An arginine stands near one end of the site, on a β-strand whose edge is open to backbone pairing and whose face carries leucine and isoleucine side chains. The target is small ribosomal subunit protein bS6 from the Patescibacteria group, and the starting design was a 77-residue minibinder. Nothing here was measured: the structures were predicted, and each effect came from comparing the computed interfaces.

Target sequence: MSIYEFALVLREEAGKSEAELKKIAAEIVSKVKGKITSINSLGLKQLSYPVKKALKGWVLFMEIEAEGSEMKSLDRNLKINDQVLRNLIIKKE

Starting binder sequence: GVKLEFIKSSSPEDLERAKEIANLLFEKAKKENIEAPISDIASALIYAYMGHVAAGLSPEESAEEGLERLKEILENQ

The binder, on which all edits were made, began with a short strand paired along target Asn87 to Lys91 and its second helix lying across the target's sheet.

## Design 1

A18E and Y49F together caused a large decrease in predicted affinity. Binder Ala18 had rested against target Leu88, and binder Tyr49 against target Ala7 and Leu88. No reliable binding pose emerged for the variant. A carboxylate beside a leucine is plausibly costly, but neither edit was tested alone.

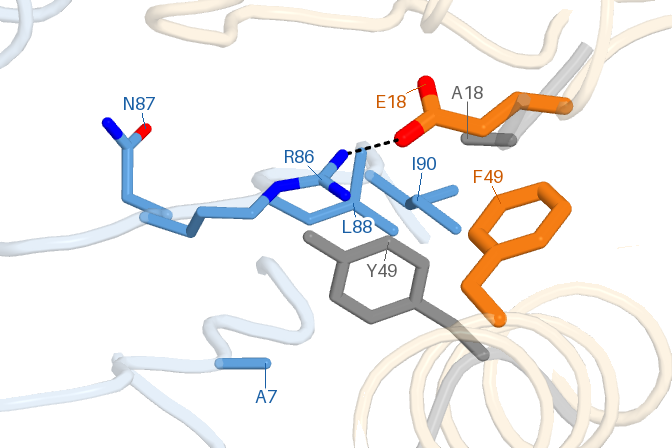
Y49F and A18E near target Ala7 and Leu88, with old side chains in gray, new ones in orange and target residues in blue. The close-ups each come from a single predicted structure, whose polar contacts are dashed; the text goes by what most predictions agree on, which may be fewer bonds.

## Design 2

With Y49F and V53Y, predicted affinity decreased. Binder Phe49 still met target Leu88 but no longer reached Ala7. Binder Tyr53 repeated the valine's contacts, a backbone hydrogen bond to target Ser48 and packing on Arg86, so the ring found no new partner. Reduced coverage of the sheet may have contributed.

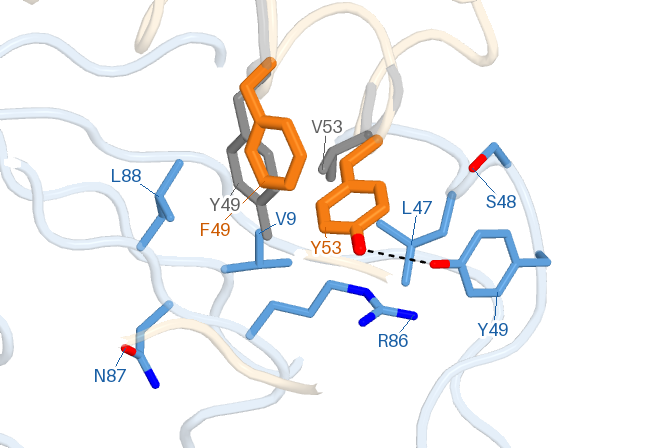
V53Y and Y49F with target Ser48, Arg86 and Leu88.

## Design 3

Predicted affinity decreased with S10T, D14S, I38L and V53S, and the model could not place this binder with confidence. Binder Ser10 had hydrogen-bonded to target Asn87, while binder Ile38 only grazed the target. Binder Asp14 had formed a salt bridge with target Arg86, against which binder Val53 also packed. Serines would supply neither that charge nor that nonpolar surface.

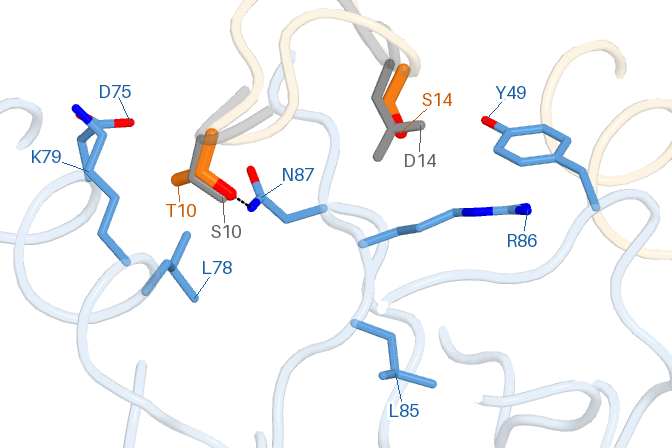
S10T and D14S with target Tyr49, Arg86 and Asn87.

## Design 4

A18M with S39H decreased predicted affinity. Binder Met18 touched target Leu88, just as the alanine had. Binder His39 stayed against target Lys92 but lost the serine's backbone hydrogen bond to it. The binder also lost backbone bonds to target Lys91 and Asn87, suggesting that the extra bulk disturbed its seating.

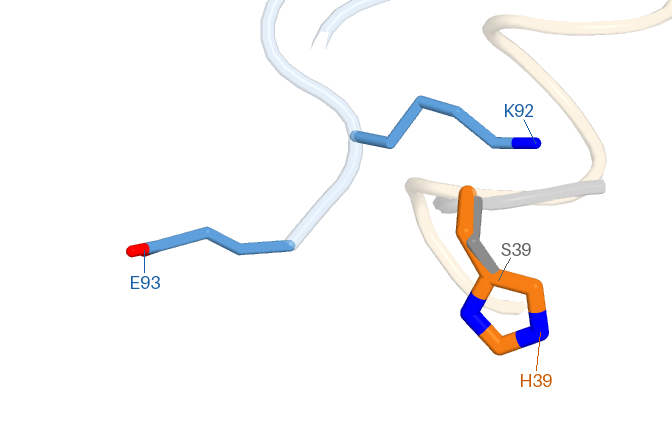
S39H beside target Lys92 and Glu93.

## Design 5

S43M and L45A led to a decrease in predicted affinity. Binder Ser43 had hydrogen-bonded to target Glu5 and Lys92, whereas methionine, lacking a hydroxyl, merely lay against them. Shortening binder Leu45 to alanine removed most of its contact with target Ile90. Either loss could account for the result.

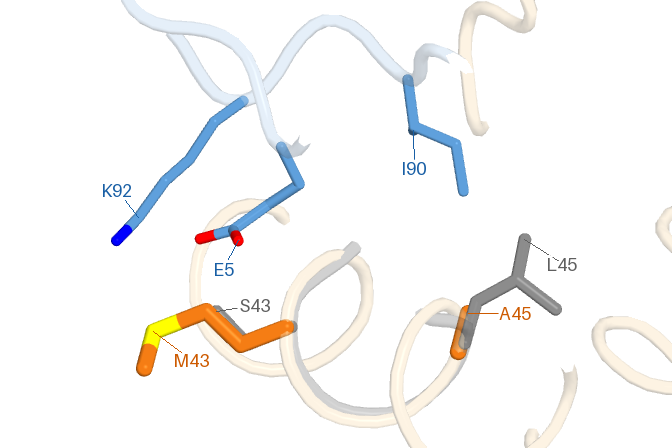
S43M and L45A with target Glu5, Ile90 and Lys92.

## Design 6

Y47R and Y49W produced a large increase in predicted affinity. Binder Trp49 kept the tyrosine's contacts with target Ala7 and Leu88 and extended to Arg86 and Asn87, while binder Met50 gained target Phe61. Binder position 47 had no persistent contact before or after. The broad indole, covering more of the sheet, was the likelier cause, though it was not isolated. Both edits were carried forward in the current lead.

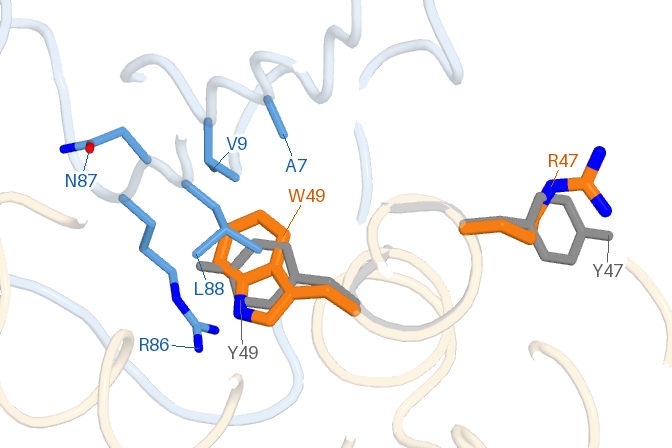
Y49W and Y47R with target Ala7, Arg86, Asn87 and Leu88.

## Design 7

Combining L4V, S10N, L45Q and A54M decreased predicted affinity sharply, leaving no dependable pose. In the current lead, binder Leu45 packed on target Ile90, which binder Leu4 only brushed. Binder Ser10 bonded to target Asn87, and binder Ala54 sat against target Lys45. A polar glutamine would suit the isoleucine poorly, but the cause remained unresolved.

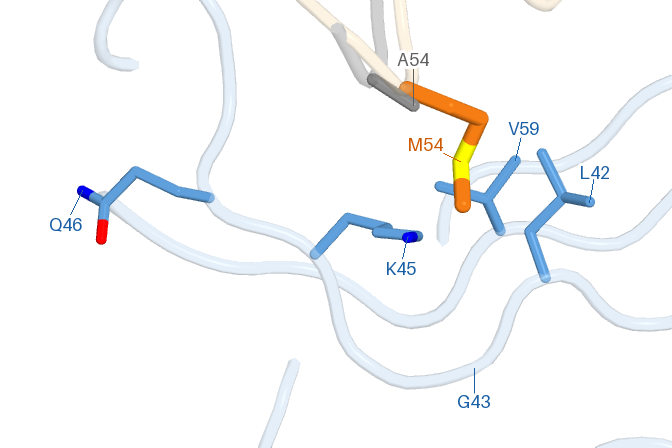
A54M near target Lys45 and Gln46, with the variant laid onto the earlier design's pose.

## Design 8

For D14M, A42V, L45I and V53I, predicted affinity decreased by a large margin. Binder Met14 touched target Arg86 but could not form the aspartate's salt bridge, and binder Ile53 lost the valine's packing on that arginine while staying bonded to target Ser48. Binder Val42 added contact with target Glu5, and binder Ile45 retained target Ile90. A weaker hold on the arginine seemed the likeliest explanation.

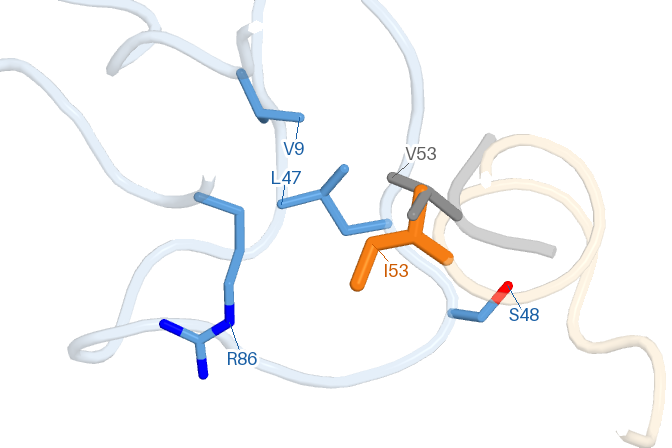
V53I with target Leu47, Ser48 and Arg86.

## Design 9

S10A and A54V decreased predicted affinity. Binder Ser10 had packed on target Leu78 and Lys79 and bonded to Asn87 through both hydroxyl and backbone. Alanine made only a backbone hydrogen bond to target Lys79. Since binder Val54 met target Lys45 as before, the missing hydroxyl was the more evident suspect.

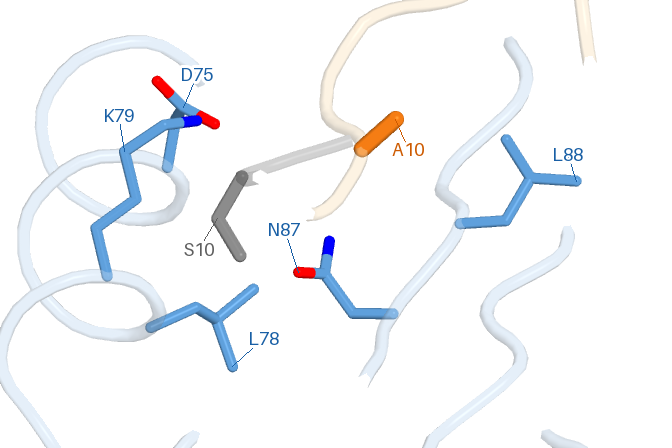
S10A with target Leu78, Lys79 and Asn87.

## Design 10

A large decrease in predicted affinity followed K8R, S10E, I38V and I46V, and no pose could be trusted. Binder Lys8 had paired through its backbone with target Ile89, and binder Ile38 was peripheral. Binder Ile46 had touched target Glu5, Phe61, Leu88 and Ile90. Valine might underfill that space, and glutamate might crowd the site of binder Ser10.

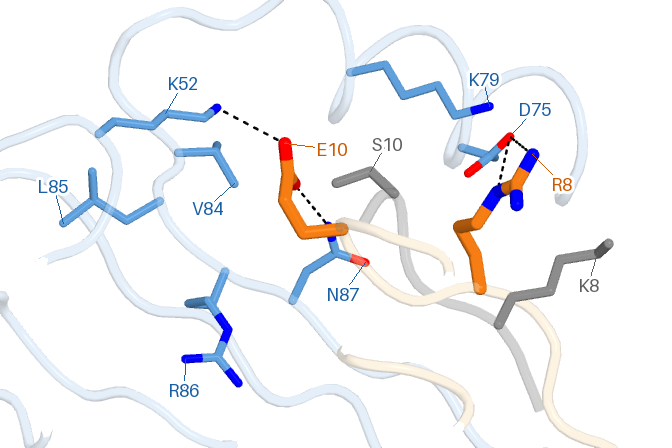
S10E and K8R near target Asp75, Lys79 and Asn87.

## Design 11

The pair S10D and I46W greatly decreased predicted affinity. Without a confident model of the complex, the reason could only be inferred. Tryptophan may have been too large for binder Ile46's place over target Leu88 and Ile90, and aspartate could not donate a hydrogen bond as binder Ser10's hydroxyl could.

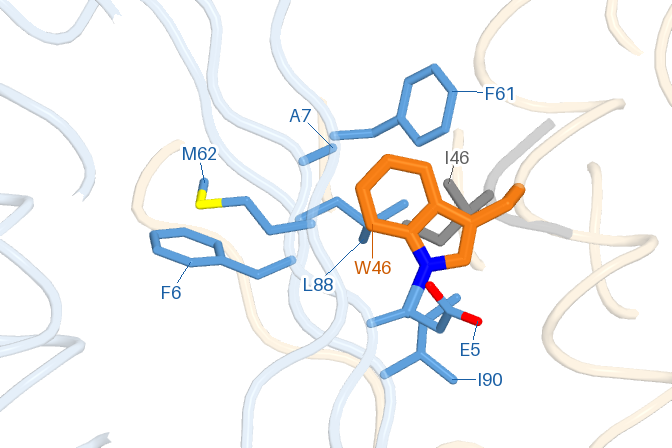
I46W with target Glu5, Phe61, Leu88 and Ile90.

## Design 12

I7F, S10W, D14F and A42Y brought a steep decrease in predicted affinity, with the binder's placement uncertain. The rings replaced binder Ile7, which skimmed the target strand, binder Ala42, which packed on target Ile90 and Lys92, and the polar binder residues facing target Asn87 and Arg86. Crowding and lost polar bonds were both plausible.

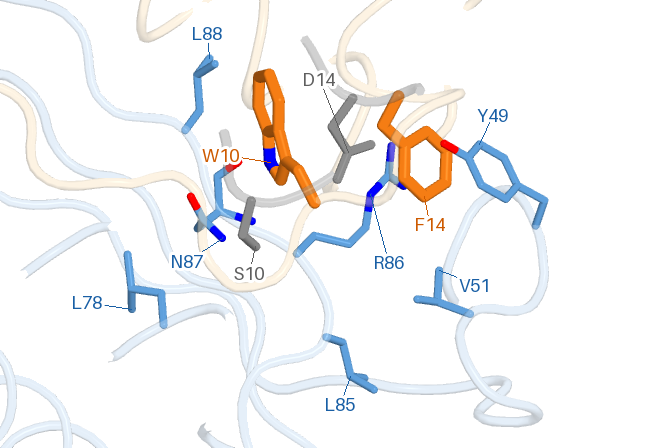
S10W and D14F near target Arg86 and Asn87, with the variant laid onto the earlier design's pose.

## Design 13

With K8S and M50L, predicted affinity increased substantially. Binder Ser8 kept the lysine's backbone bond to target Ile89 and added hydrogen bonds to Asp75 and Asn87, as a short hydroxyl side chain can do close to a strand. Binder Leu50 retained target Val59 and Phe61 and traded Leu42 for Ala7, all nonpolar partners. The backbone bond to target Lys91 moved from binder Phe6 to binder Glu5. Both edits entered the current lead, with their separate shares unknown.

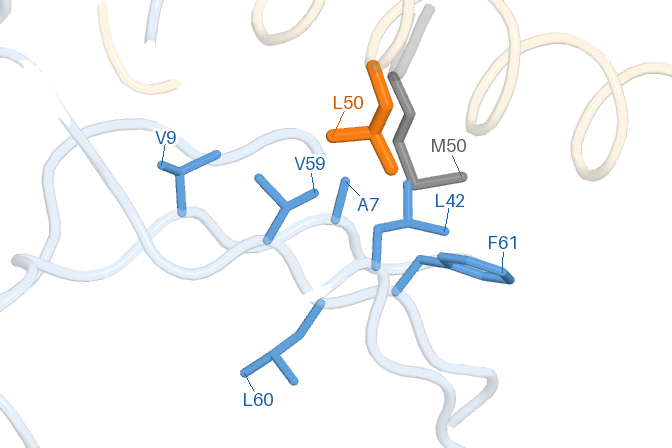
M50L among target Ala7, Leu42, Val59 and Phe61.

## Design 14

H52R and A54S resulted in decreased predicted affinity. Binder Arg52 made a backbone hydrogen bond to target Ser48, which the histidine had scarcely contacted, and binder Ser54 remained on target Lys45. Binder Ala42 slipped off target Ile90, but the contacts offered no clear explanation.

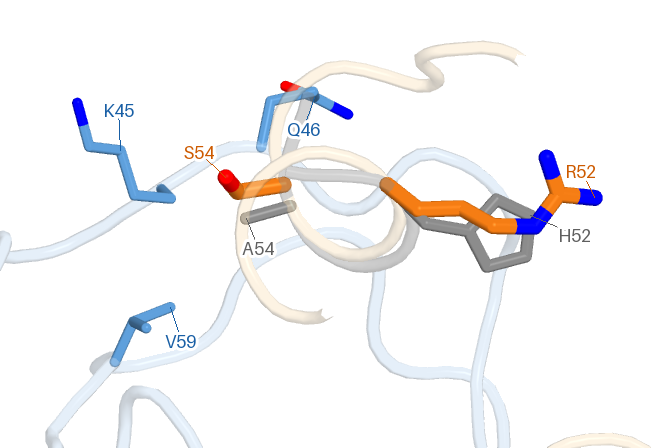
A54S and H52R with target Lys45, Gln46 and Val59.

## Design 15

Predicted affinity increased with F6Y, I7V, S9A and E65I. Binder Tyr6 still packed on target Ile90, and binder Ala9 kept a backbone bond to target Lys79. Binder Val7 gave up target Lys91 but retained Tyr4, Met71 and backbone pairing with Ile89. Binder position 65 remained without steady contact. Binder Ser10 gained packing on target Asn87, yet such small shifts did not explain the gain. All four edits were kept in the current lead.

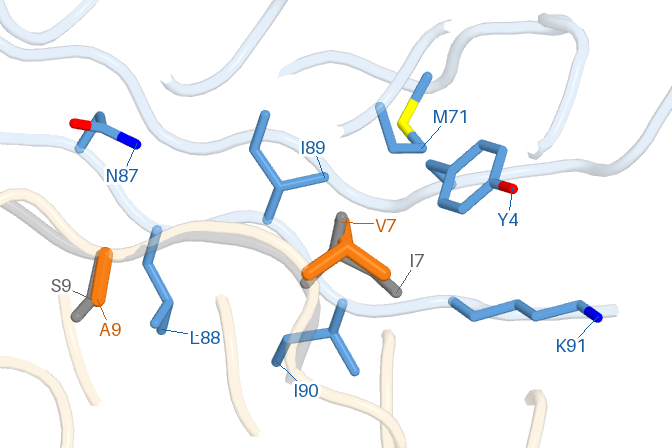
I7V and S9A with target Tyr4, Met71 and Ile89.

## Design 16

Y6F, S8Y, A9G and H52F decreased predicted affinity markedly. Binder Tyr8 lay on target Met71, Lys72 and Asp75, without the serine's hydrogen bonds to Asp75 and Asn87. Binder Phe6 and Gly9 kept their predecessors' contacts, and binder Phe52 gained a backbone bond to target Ser48. The lost serine bonds probably mattered, and glycine may have loosened the strand.

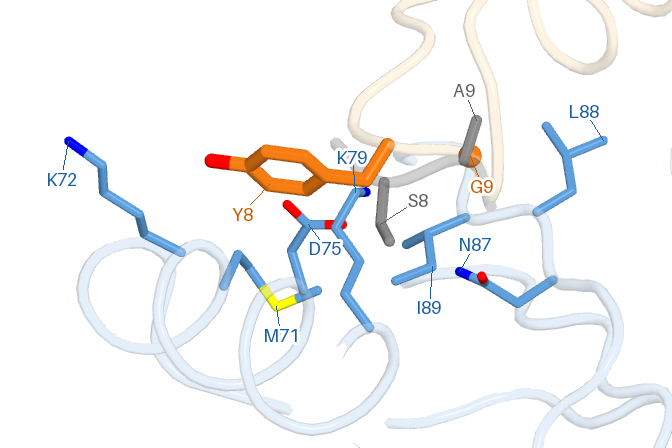
S8Y and A9G with target Met71, Lys72, Asp75 and Asn87.

## What the predictions favored

Design 15 was the best overall, with a confidently modelled interface and a large increase in predicted affinity over the start. It carried F6Y, I7V, K8S, S9A, Y47R, Y49W, M50L and E65I.

Final binder sequence: GVKLEYVSASSPEDLERAKEIANLLFEKAKKENIEAPISDIASALIRAWLGHVAAGLSPEESAEIGLERLKEILENQ

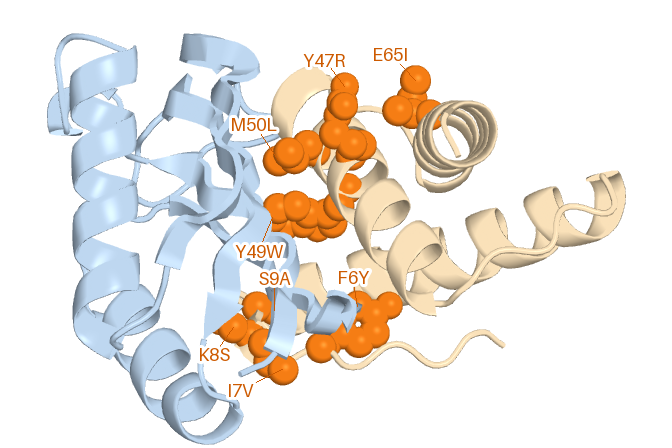
The final complex, with the target in pale blue, the binder in pale orange and side chains that differ from the start as orange spheres.

The predictions favored a binder strand paired with target Asn87, Ile89 and Lys91, bearing small hydroxyl side chains: binder Ser8 toward target Asp75 and Asn87, and binder Ser10 toward Asn87. Over the sheet they favored nonpolar cover, with binder Trp49 spanning target Ala7 and Arg86 to Leu88, binder Ile46 and Leu45 on target Ile90, and binder Leu50 on target Val59 and Phe61. Polar partners completed the interface: binder Asp14 for target Arg86, binder Ser43 for target Glu5 and Lys92, and the backbone of binder Val53 for target Ser48.

The predictions disfavored designs that replaced binder Ser10 or Asp14, enlarged Ala18, resized Ile46, put a ring at position 8 or made position 45 small or polar. Because edits always came in groups, these were patterns across designs, and no single substitution's effect was established.